# Fitting a nanobody to YopX

Our starting design was a nanobody with no settled place on its target, the YopX protein from Flavobacteriia: the two could not be modelled together with confidence. Every structure and outcome here was computed, and none was measured.

The target sequence: MMIDQKNKYRLRLNSRIIGYAEETEDGLLFKGREPLWWMRGKPNYSQIDKFVGIQDKFHRDIYENDLVNYRLNAASQMRKGIILLDEKEKSFGILDLESKHFTHLFLGEICLFNSEKMEIYSHLFNHPELENKFNKL

The starting nanobody: QVQLVESGGGLVQAGDSLRLSCAASGRTSSILFMGWFRQAPGKERERVASILWAGSGTDYADSVKGRFTISRDNAKRTLYLQMNTLKPEDTAVYYCAALYLGLKDYWGQGTQVTVSS

A model of the two together, with the target as the first chain:
């Protein structure tokens, strides 16, 4: 199974999602209800979450800082994790909330998870206690 | 990184029209906004008009609404400013600017527009 490698981004002001942007041949296509342009001399967003290249079981795009229920295989118990970027490898993975083990989503261009093994249940930026604990990594 | 080159400025009389062009080269796929700014002698640079580089959305300064129209041709990677009913107070150096997703902006060298009374 191959990934549609479009660069997509979730734009937000703290926990408020302003909208989404997708790279096209012509430029960044913004989809949202709020103007991004220079309100009082600056853009309306301050954080960017990157699309990680896969969808969850409900066909929702998975972004950096999503909280997911996930399993490694059909026989495994569902676990909870945070979608984060490994800064060294420039690769996305899941940081398990209990074990703290980090599992990469990809080996090169090959996705190691299919969508049926993952479900978004929240976002890190809606959980200040978790954000303080893990976002410092 | 993008390079921006403006053209189309010049000396015109009040009431005339001009069309400015801004050619963008380099990485345009990450451009979120483009816009026109201007700076008259002794004044601070001000926003004239802006456009989402993909999709729909424009915004204009009050002083130019109804007279100026911003547009783009993404196939040619070119931004335009159609300036109608020009006034002496429109005299300025006009700059093209591009804003990337990461809030980094890029500017052209500018093109002079002079409107005589």
């Amino acid at each position: 199974m191959m990934i549609d490698q479009k660069n997509k981004y979730r734009l937000r002001l703290n926990s408020r999602i302003i909208g989404y942007a997708e790279e096209t041949e012509d430029g960044l296509l913004f989809k949202g209800r709020e103007p991004l342009w220079w309100m009082r001399g600056k853009p309306n967003y301050s954080q960017i979450d990157k699309f990680v290249g896969i969808q969850d079981k409900f066909h929702r795009d998975i972004y950096e800082n999503d909280l997911v229920n996930y399993r490694l295989n059909a026989a495994s118990q569902m676990r909870k994790g945070i979608i984060l970027l490994d800064e060294k490898e420039k690769s996305f993975g899941i940081l398990d909330l209990e074990s703290k083990h980090f599992t990469h989503l990809f080996l090169g261009e090959i996705c190691l998870f299919n969508s049926e093994k993952m479900e978004i249940y929240s976002h890190l930026f809606n959980h200040p206690e978790l954000e303080n604990k893990f976002n410092k990594l | 990184q993008v390079q921006l080159v403006e053209s189309g400025g010049g000396l015109v009389q009040a009431g005339d029209s001009l069309r400015l062009s801004c050619a963008a080269s380099g990485r345009t796929s990450s451009i979120l906004f483009m816009g026109w700014f201007r700076q008259a002698p002794g004044k601070e640079r001000e926003r004239v008009a802006s456009i989402l580089w993909a999709g729909s959305g424009t915004d204009y300064a009050d002083s130019v609404k109804g007279r100026f129209t911003i547009s783009r041709d993404n196939a040619k990677r070119t931004l335009y400013l159609q300036m109608n009913t020009l006034k002496p107070e429109d005299t300025a150096v006009y700059y093209c600017a591009a804003l990337y997703l990461g809030l980094k902006d890029y500017w052209g060298q500018g093109t002079q527009v002079t409107v005589s009374s």

Residues are numbered sequentially along each chain, without an antibody numbering scheme. Each design was made from the best one so far, which we will call the parent.

## 1. Leu32Tyr

We begin in the binder's CDR1 loop, where Leu32, with no reliable contacts, became a larger, aromatic tyrosine. This design was predicted to bind worse. Its placement remained uncertain, so contacts could not tell us why.

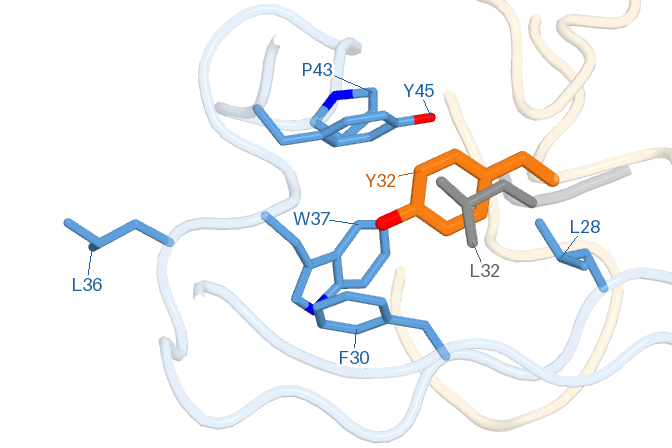
Leu32Tyr, with the old side chain in gray, the new in orange, and target residues including Leu28, Phe30 and Trp37 in blue. Only one of the repeated predictions is pictured each time, with dashes for its possible hydrogen bonds; the text follows the consensus of the predictions, so the two can differ.

## 2. Ser50Ile, Trp53Leu and Tyr100Met

Next, still without contacts to go on, came Ser50Ile and Trp53Leu in CDR2 and Tyr100Met in CDR3. Together they were predicted to impair binding. Trading a small polar residue and two aromatics for aliphatic side chains produced no clear pose.

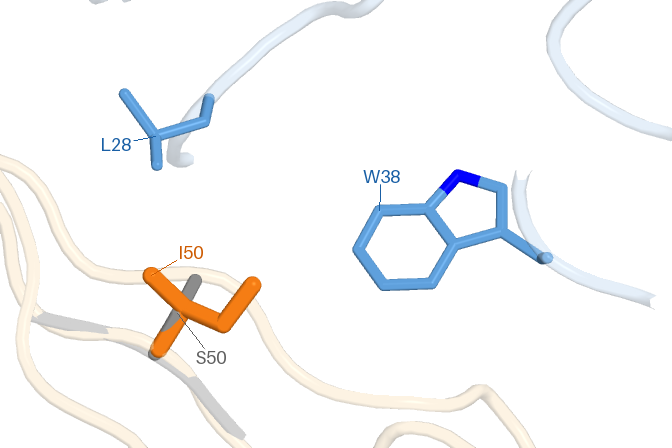
Ser50Ile near target Leu28 and Trp38, with the old binder laid onto the new pose.

## 3. Leu32Phe and Leu101Arg

Two leucines with unknown partners changed here, through Leu32Phe in CDR1 and Leu101Arg in CDR3. The pair was predicted to impair binding. The pose stayed unresolved, and the effects of ring and charge could not be separated.

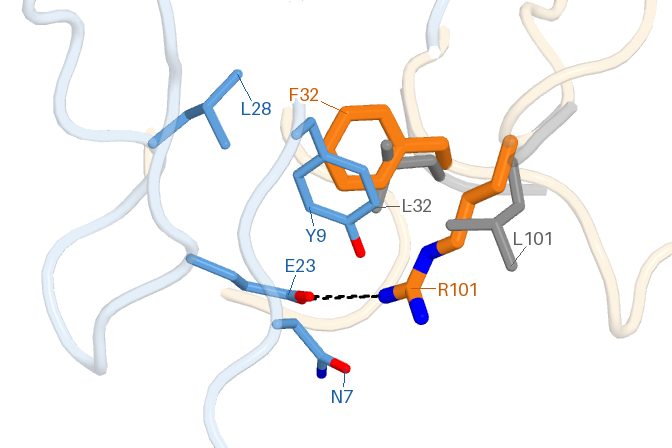
Leu101Arg and Leu32Phe near target Tyr9, Glu23 and Leu28, with the old binder laid onto the new pose.

## 4. Leu101Tyr

That same CDR3 leucine then became tyrosine on its own. Again the nanobody was predicted to bind worse, with no dependable structure to explain it.

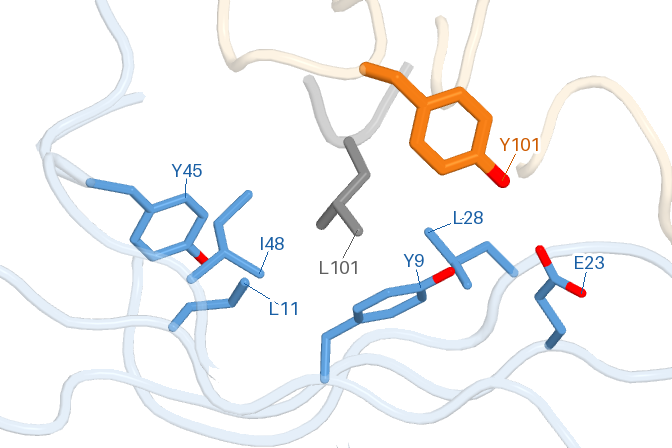
Leu101Tyr with target Tyr9, Leu28, Tyr45 and Ile48.

## 5. Leu32Phe, Gly55Asn and Leu103Asn

Each loop of the still unplaced nanobody now received a substitution: Leu32Phe in CDR1, Gly55Asn in CDR2 and Leu103Asn in CDR3. This design was predicted to bind better and became the parent.

Now we had an interface to read. Binder Phe32 nestled among target Leu11, Leu28, Phe30, Trp37, Pro43 and Tyr45, a hydrophobic patch well suited to a phenyl ring. Asn55 lay against target Phe30 and hydrogen-bonded to its backbone, while Asn103 only grazed target Lys42 and Tyr45. The ring looked like an anchor, although the three substitutions shared the credit.

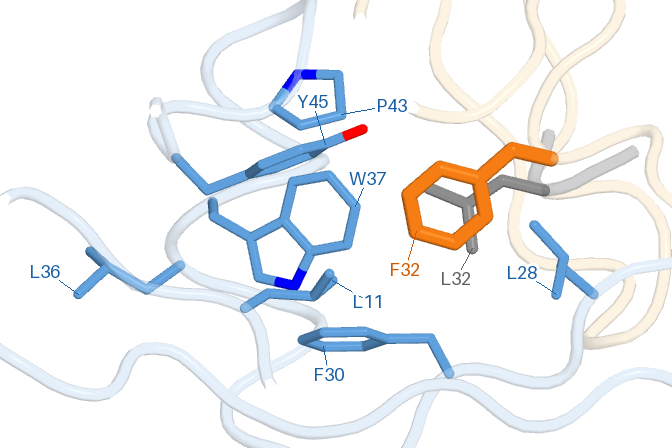
Leu32Phe with target Leu11, Leu28, Phe30, Trp37 and Tyr45.

## 6. Leu52Ile, Asn55Ser and Leu101Asn

In CDR2, Leu52Ile altered a residue resting on target Trp37 and Trp38, and Asn55Ser shortened the partner of target Phe30. In CDR3, Leu101Asn replaced a leucine touching target Tyr9, Leu11, Leu28, Tyr45 and Ile48. The design was predicted to bind far worse and lost its defined pose. A polar amide may have been a poor match for Leu101's hydrophobic surroundings, though either CDR2 change could have contributed.

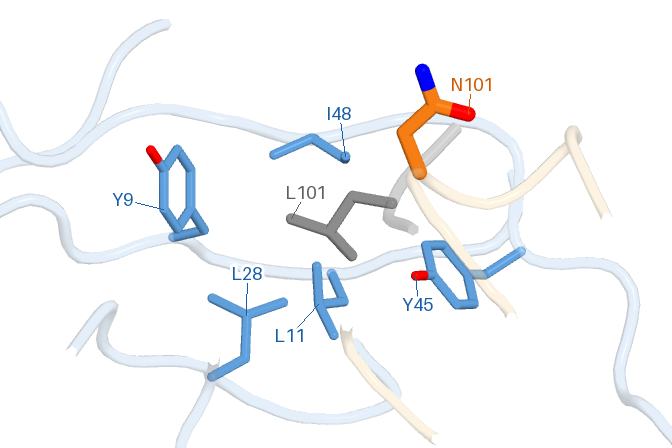
Leu101Asn with target Tyr9, Leu11, Leu28, Tyr45 and Ile48.

## 7. Ser30Leu, Tyr100His and Leu101Gln

Ser30Leu replaced a CDR1 serine hydrogen-bonded to target Glu23. In CDR3, Tyr100His changed a residue that brushed target Tyr45, and Leu101Gln changed the leucine beside target Tyr9 and Ile48. These were predicted to impair binding severely, leaving no trustworthy pose. Polarity at position 101 was again one suspect.

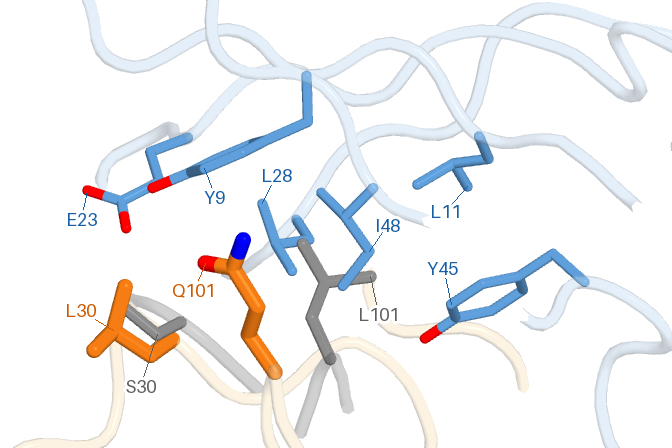
Leu101Gln and Ser30Leu near target Tyr9, Glu23 and Ile48, with the variant laid onto the parent's pose.

## 8. Ser29Phe, Phe32Ser and Leu99Asp

Binder Ser29, paired backbone to backbone with target Leu28, became phenylalanine. Phe32, in the hydrophobic patch, became serine, and CDR3's Leu99, against target Lys42 and Pro43, became aspartate. The result was predicted to bind much worse and could not be placed reliably. Making two hydrophobic contacts polar was a plausible cause, as was added bulk at 29.

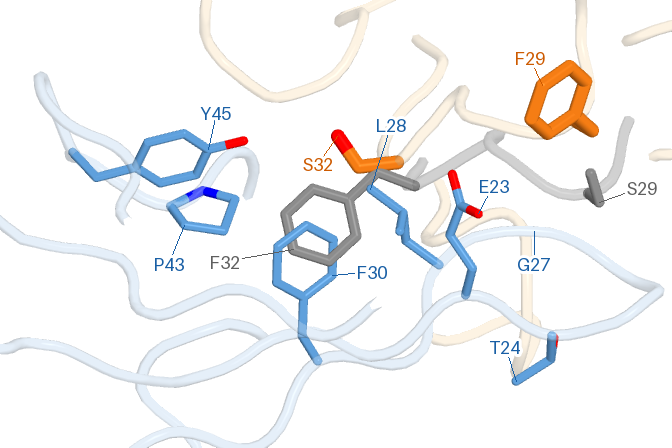
Phe32Ser and Ser29Phe with target Glu23, Leu28, Phe30 and Tyr45.

## 9. Ser29Tyr and Asn55Tyr

Tyrosines replaced binder Ser29 and Asn55, which hydrogen-bonded to the backbone of target Leu28 and Phe30, respectively. This was predicted to impair binding greatly, and the pose became uncertain. Perhaps large rings could not fit so close to that target strand.

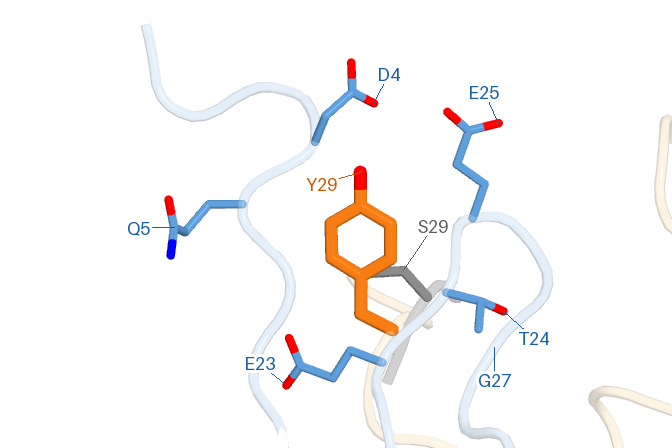
Ser29Tyr with target Glu23, Thr24, Glu25 and Gly27.

## 10. Phe32Leu and Leu52Met

Phe32Leu put the original leucine at the hydrophobic patch, while Leu52Met changed the CDR2 contact with target Trp37 and Trp38. With both, the nanobody was predicted to bind far worse. No clear pose survived, possibly for want of the ring, although the methionine could also have mattered.

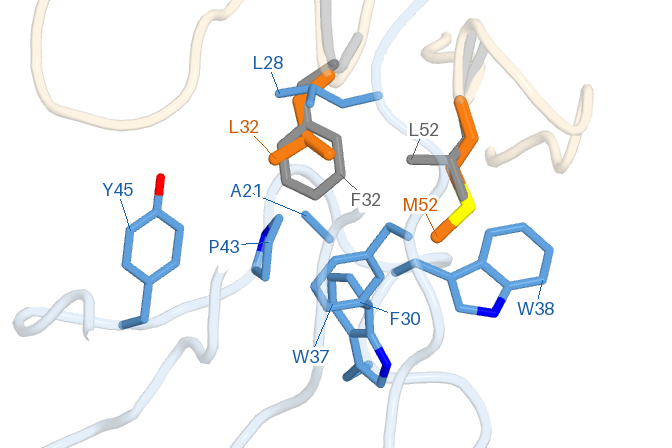
Phe32Leu and Leu52Met with target Leu28, Phe30, Trp37 and Trp38.

## 11. Phe32Met

Here only Phe32 changed, its ring against target Leu28, Phe30 and Trp37 giving way to flexible methionine. The substitution was predicted to impair binding, and the placement was again doubtful. Hydrophobicity alone was apparently insufficient: the patch seemed to prefer a rigid phenyl ring.

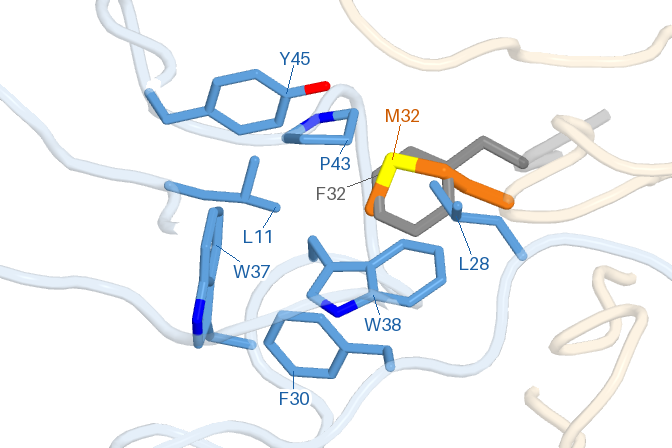
Phe32Met with target Leu11, Leu28, Phe30 and Trp37.

## 12. Ser30Leu

Ser30Leu returned by itself, replacing the CDR1 serine that hydrogen-bonded to target Glu23. This design was predicted to bind better and became the parent.

Leu30 lay against target Tyr9 and Glu23, and that packing probably outweighed the lost hydrogen bond. Other contacts shifted too: Phe32 exchanged target Pro43 for Ala21, Leu101 left target Tyr45, and Asn103's backbone bonded to target Lys42. In hindsight, design 7 probably suffered from its CDR3 substitutions.

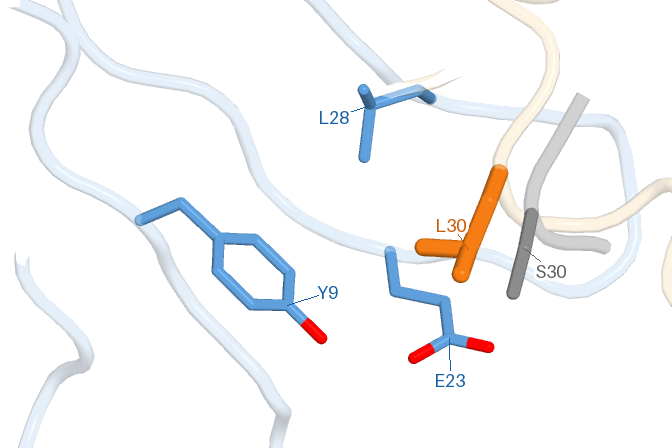
Ser30Leu with target Tyr9, Glu23 and Leu28.

## 13. Gly102Arg

In CDR3, Gly102, whose backbone hydrogen-bonded to target Tyr45, became arginine. The change was predicted to impair binding. Yet the bond persisted, Arg102 reached target Ile48, and Leu30 gained contact with target Leu28. The contacts did not explain the loss; perhaps the loop needed glycine's backbone freedom.

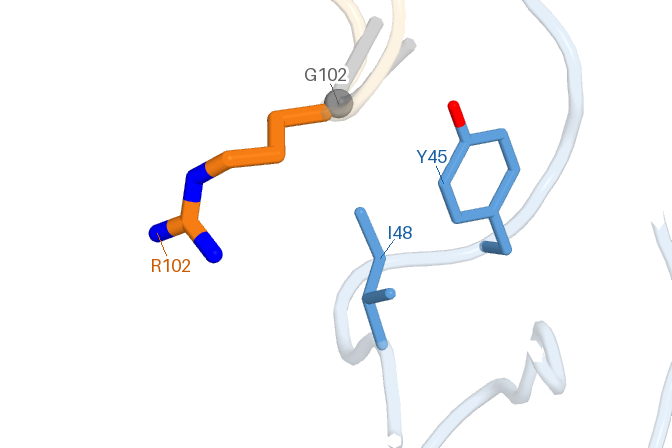
Gly102Arg with target Tyr45 and Ile48.

## 14. Leu101Phe

Next door, Leu101, now touching target Tyr9, Leu28 and Ile48, became phenylalanine. This nanobody was predicted to bind worse. The ring kept those partners, but binder Leu30 lost contact with target Tyr9, suggesting that shape mattered here as well as hydrophobicity.

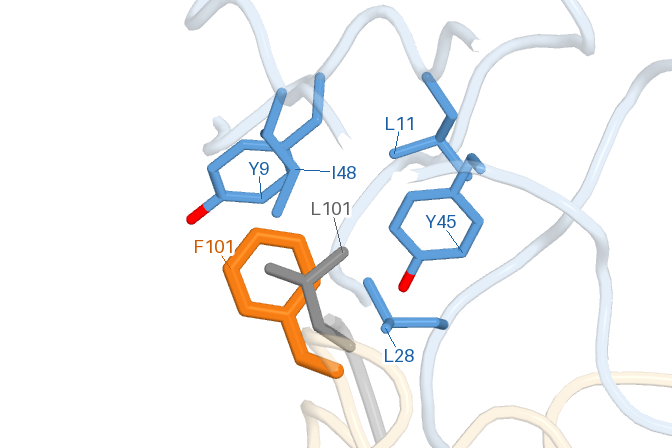
Leu101Phe with target Tyr9, Leu28 and Ile48.

## 15. Ser29Tyr, Ile31Phe and Leu101Ile

Ser29Tyr and Ile31Phe enlarged the CDR1 residues paired with the backbone of target Leu28; Ser29 also hydrogen-bonded to target Glu23. Leu101Ile moved the branch point of the side chain facing target Tyr9, Leu28 and Ile48. The combination was predicted to bind far worse, with no dependable pose. Crowding may have disrupted the backbone pairing, or isoleucine may have fitted poorly.

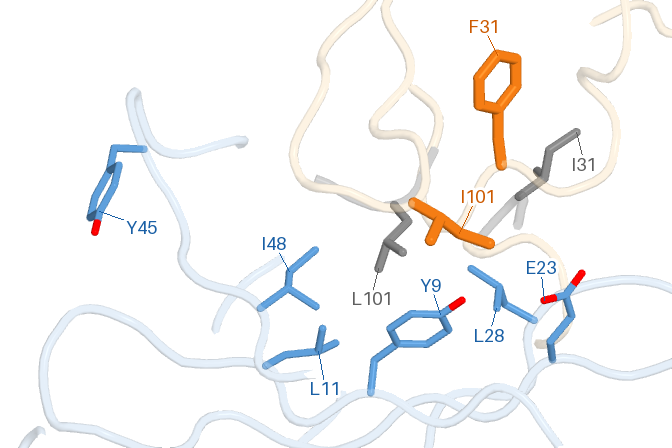
Leu101Ile and Ile31Phe with target Tyr9, Glu23, Leu28 and Ile48.

## 16. Phe33Val and Ala54Gly

Phe33Val shrank a CDR1 residue lying on target Trp38 and Met39, and Ala54Gly trimmed a CDR2 residue against target Gly27 and Leu29. Together they were predicted to improve binding, and both were kept.

Val33 still touched target Trp38, while Gly54 only skimmed the surface. Elsewhere, binder Trp53 met target Gly27, Asn55 met target Leu29, and framework Asn74 hydrogen-bonded to target Asp26. One or both smaller residues may have let the nanobody settle closer.

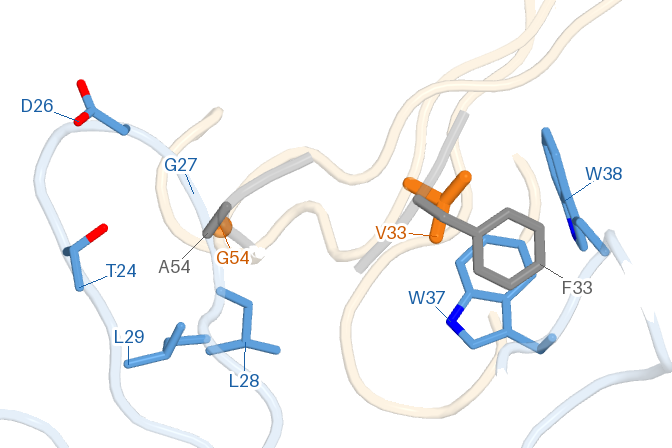
Ala54Gly and Phe33Val with target Asp26, Gly27, Leu29 and Trp38.

## What this target wants

Design 16 was the best overall, with a confidently modelled interface, and was predicted to bind far better than the start. It carried Ser30Leu, Leu32Phe, Phe33Val, Ala54Gly, Gly55Asn and Leu103Asn.

Its sequence: QVQLVESGGGLVQAGDSLRLSCAASGRTSLIFVMGWFRQAPGKERERVASILWGNSGTDYADSVKGRFTISRDNAKRTLYLQMNTLKPEDTAVYYCAALYLGNKDYWGQGTQVTVSS

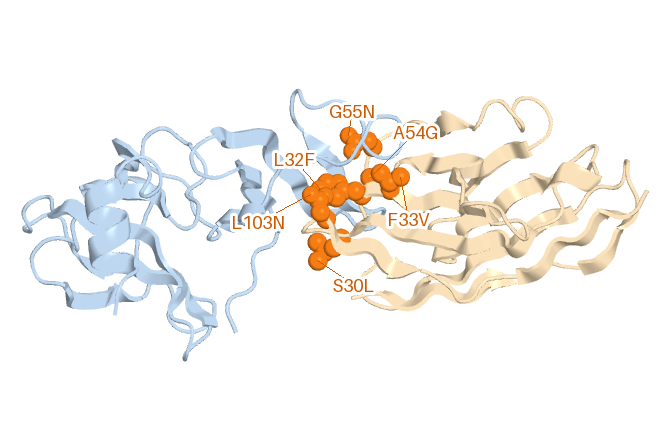
The final complex, with the target in pale blue, the binder in pale orange and side chains differing from the start as orange spheres.

So what should we take away? The predictions favored well-fitted hydrophobic side chains: Phe32 against target Ala21, Leu28 and Phe30, and leucines at 30 and 101 sharing target Tyr9. Single substitutions supported each of those choices. Target Trp38 offered another hydrophobic contact, surrounded by binder Val33, Phe37, Ala97 and Leu99.

They also favored a close approach to the target's backbone, with Ser29 and Ile31 pairing with target Leu28, Asn55 bonding to target Phe30, and smaller residues at 33 and 54, tested only together. Binder Arg27 and Asp105 added salt bridges to target Glu23 and Lys42, though neither was varied.

As for what to avoid, the predictions went against losing the ring at 32, arginine at 102, and every replacement tried for Leu101. They also disfavored aromatics at 29, although those always came with other substitutions.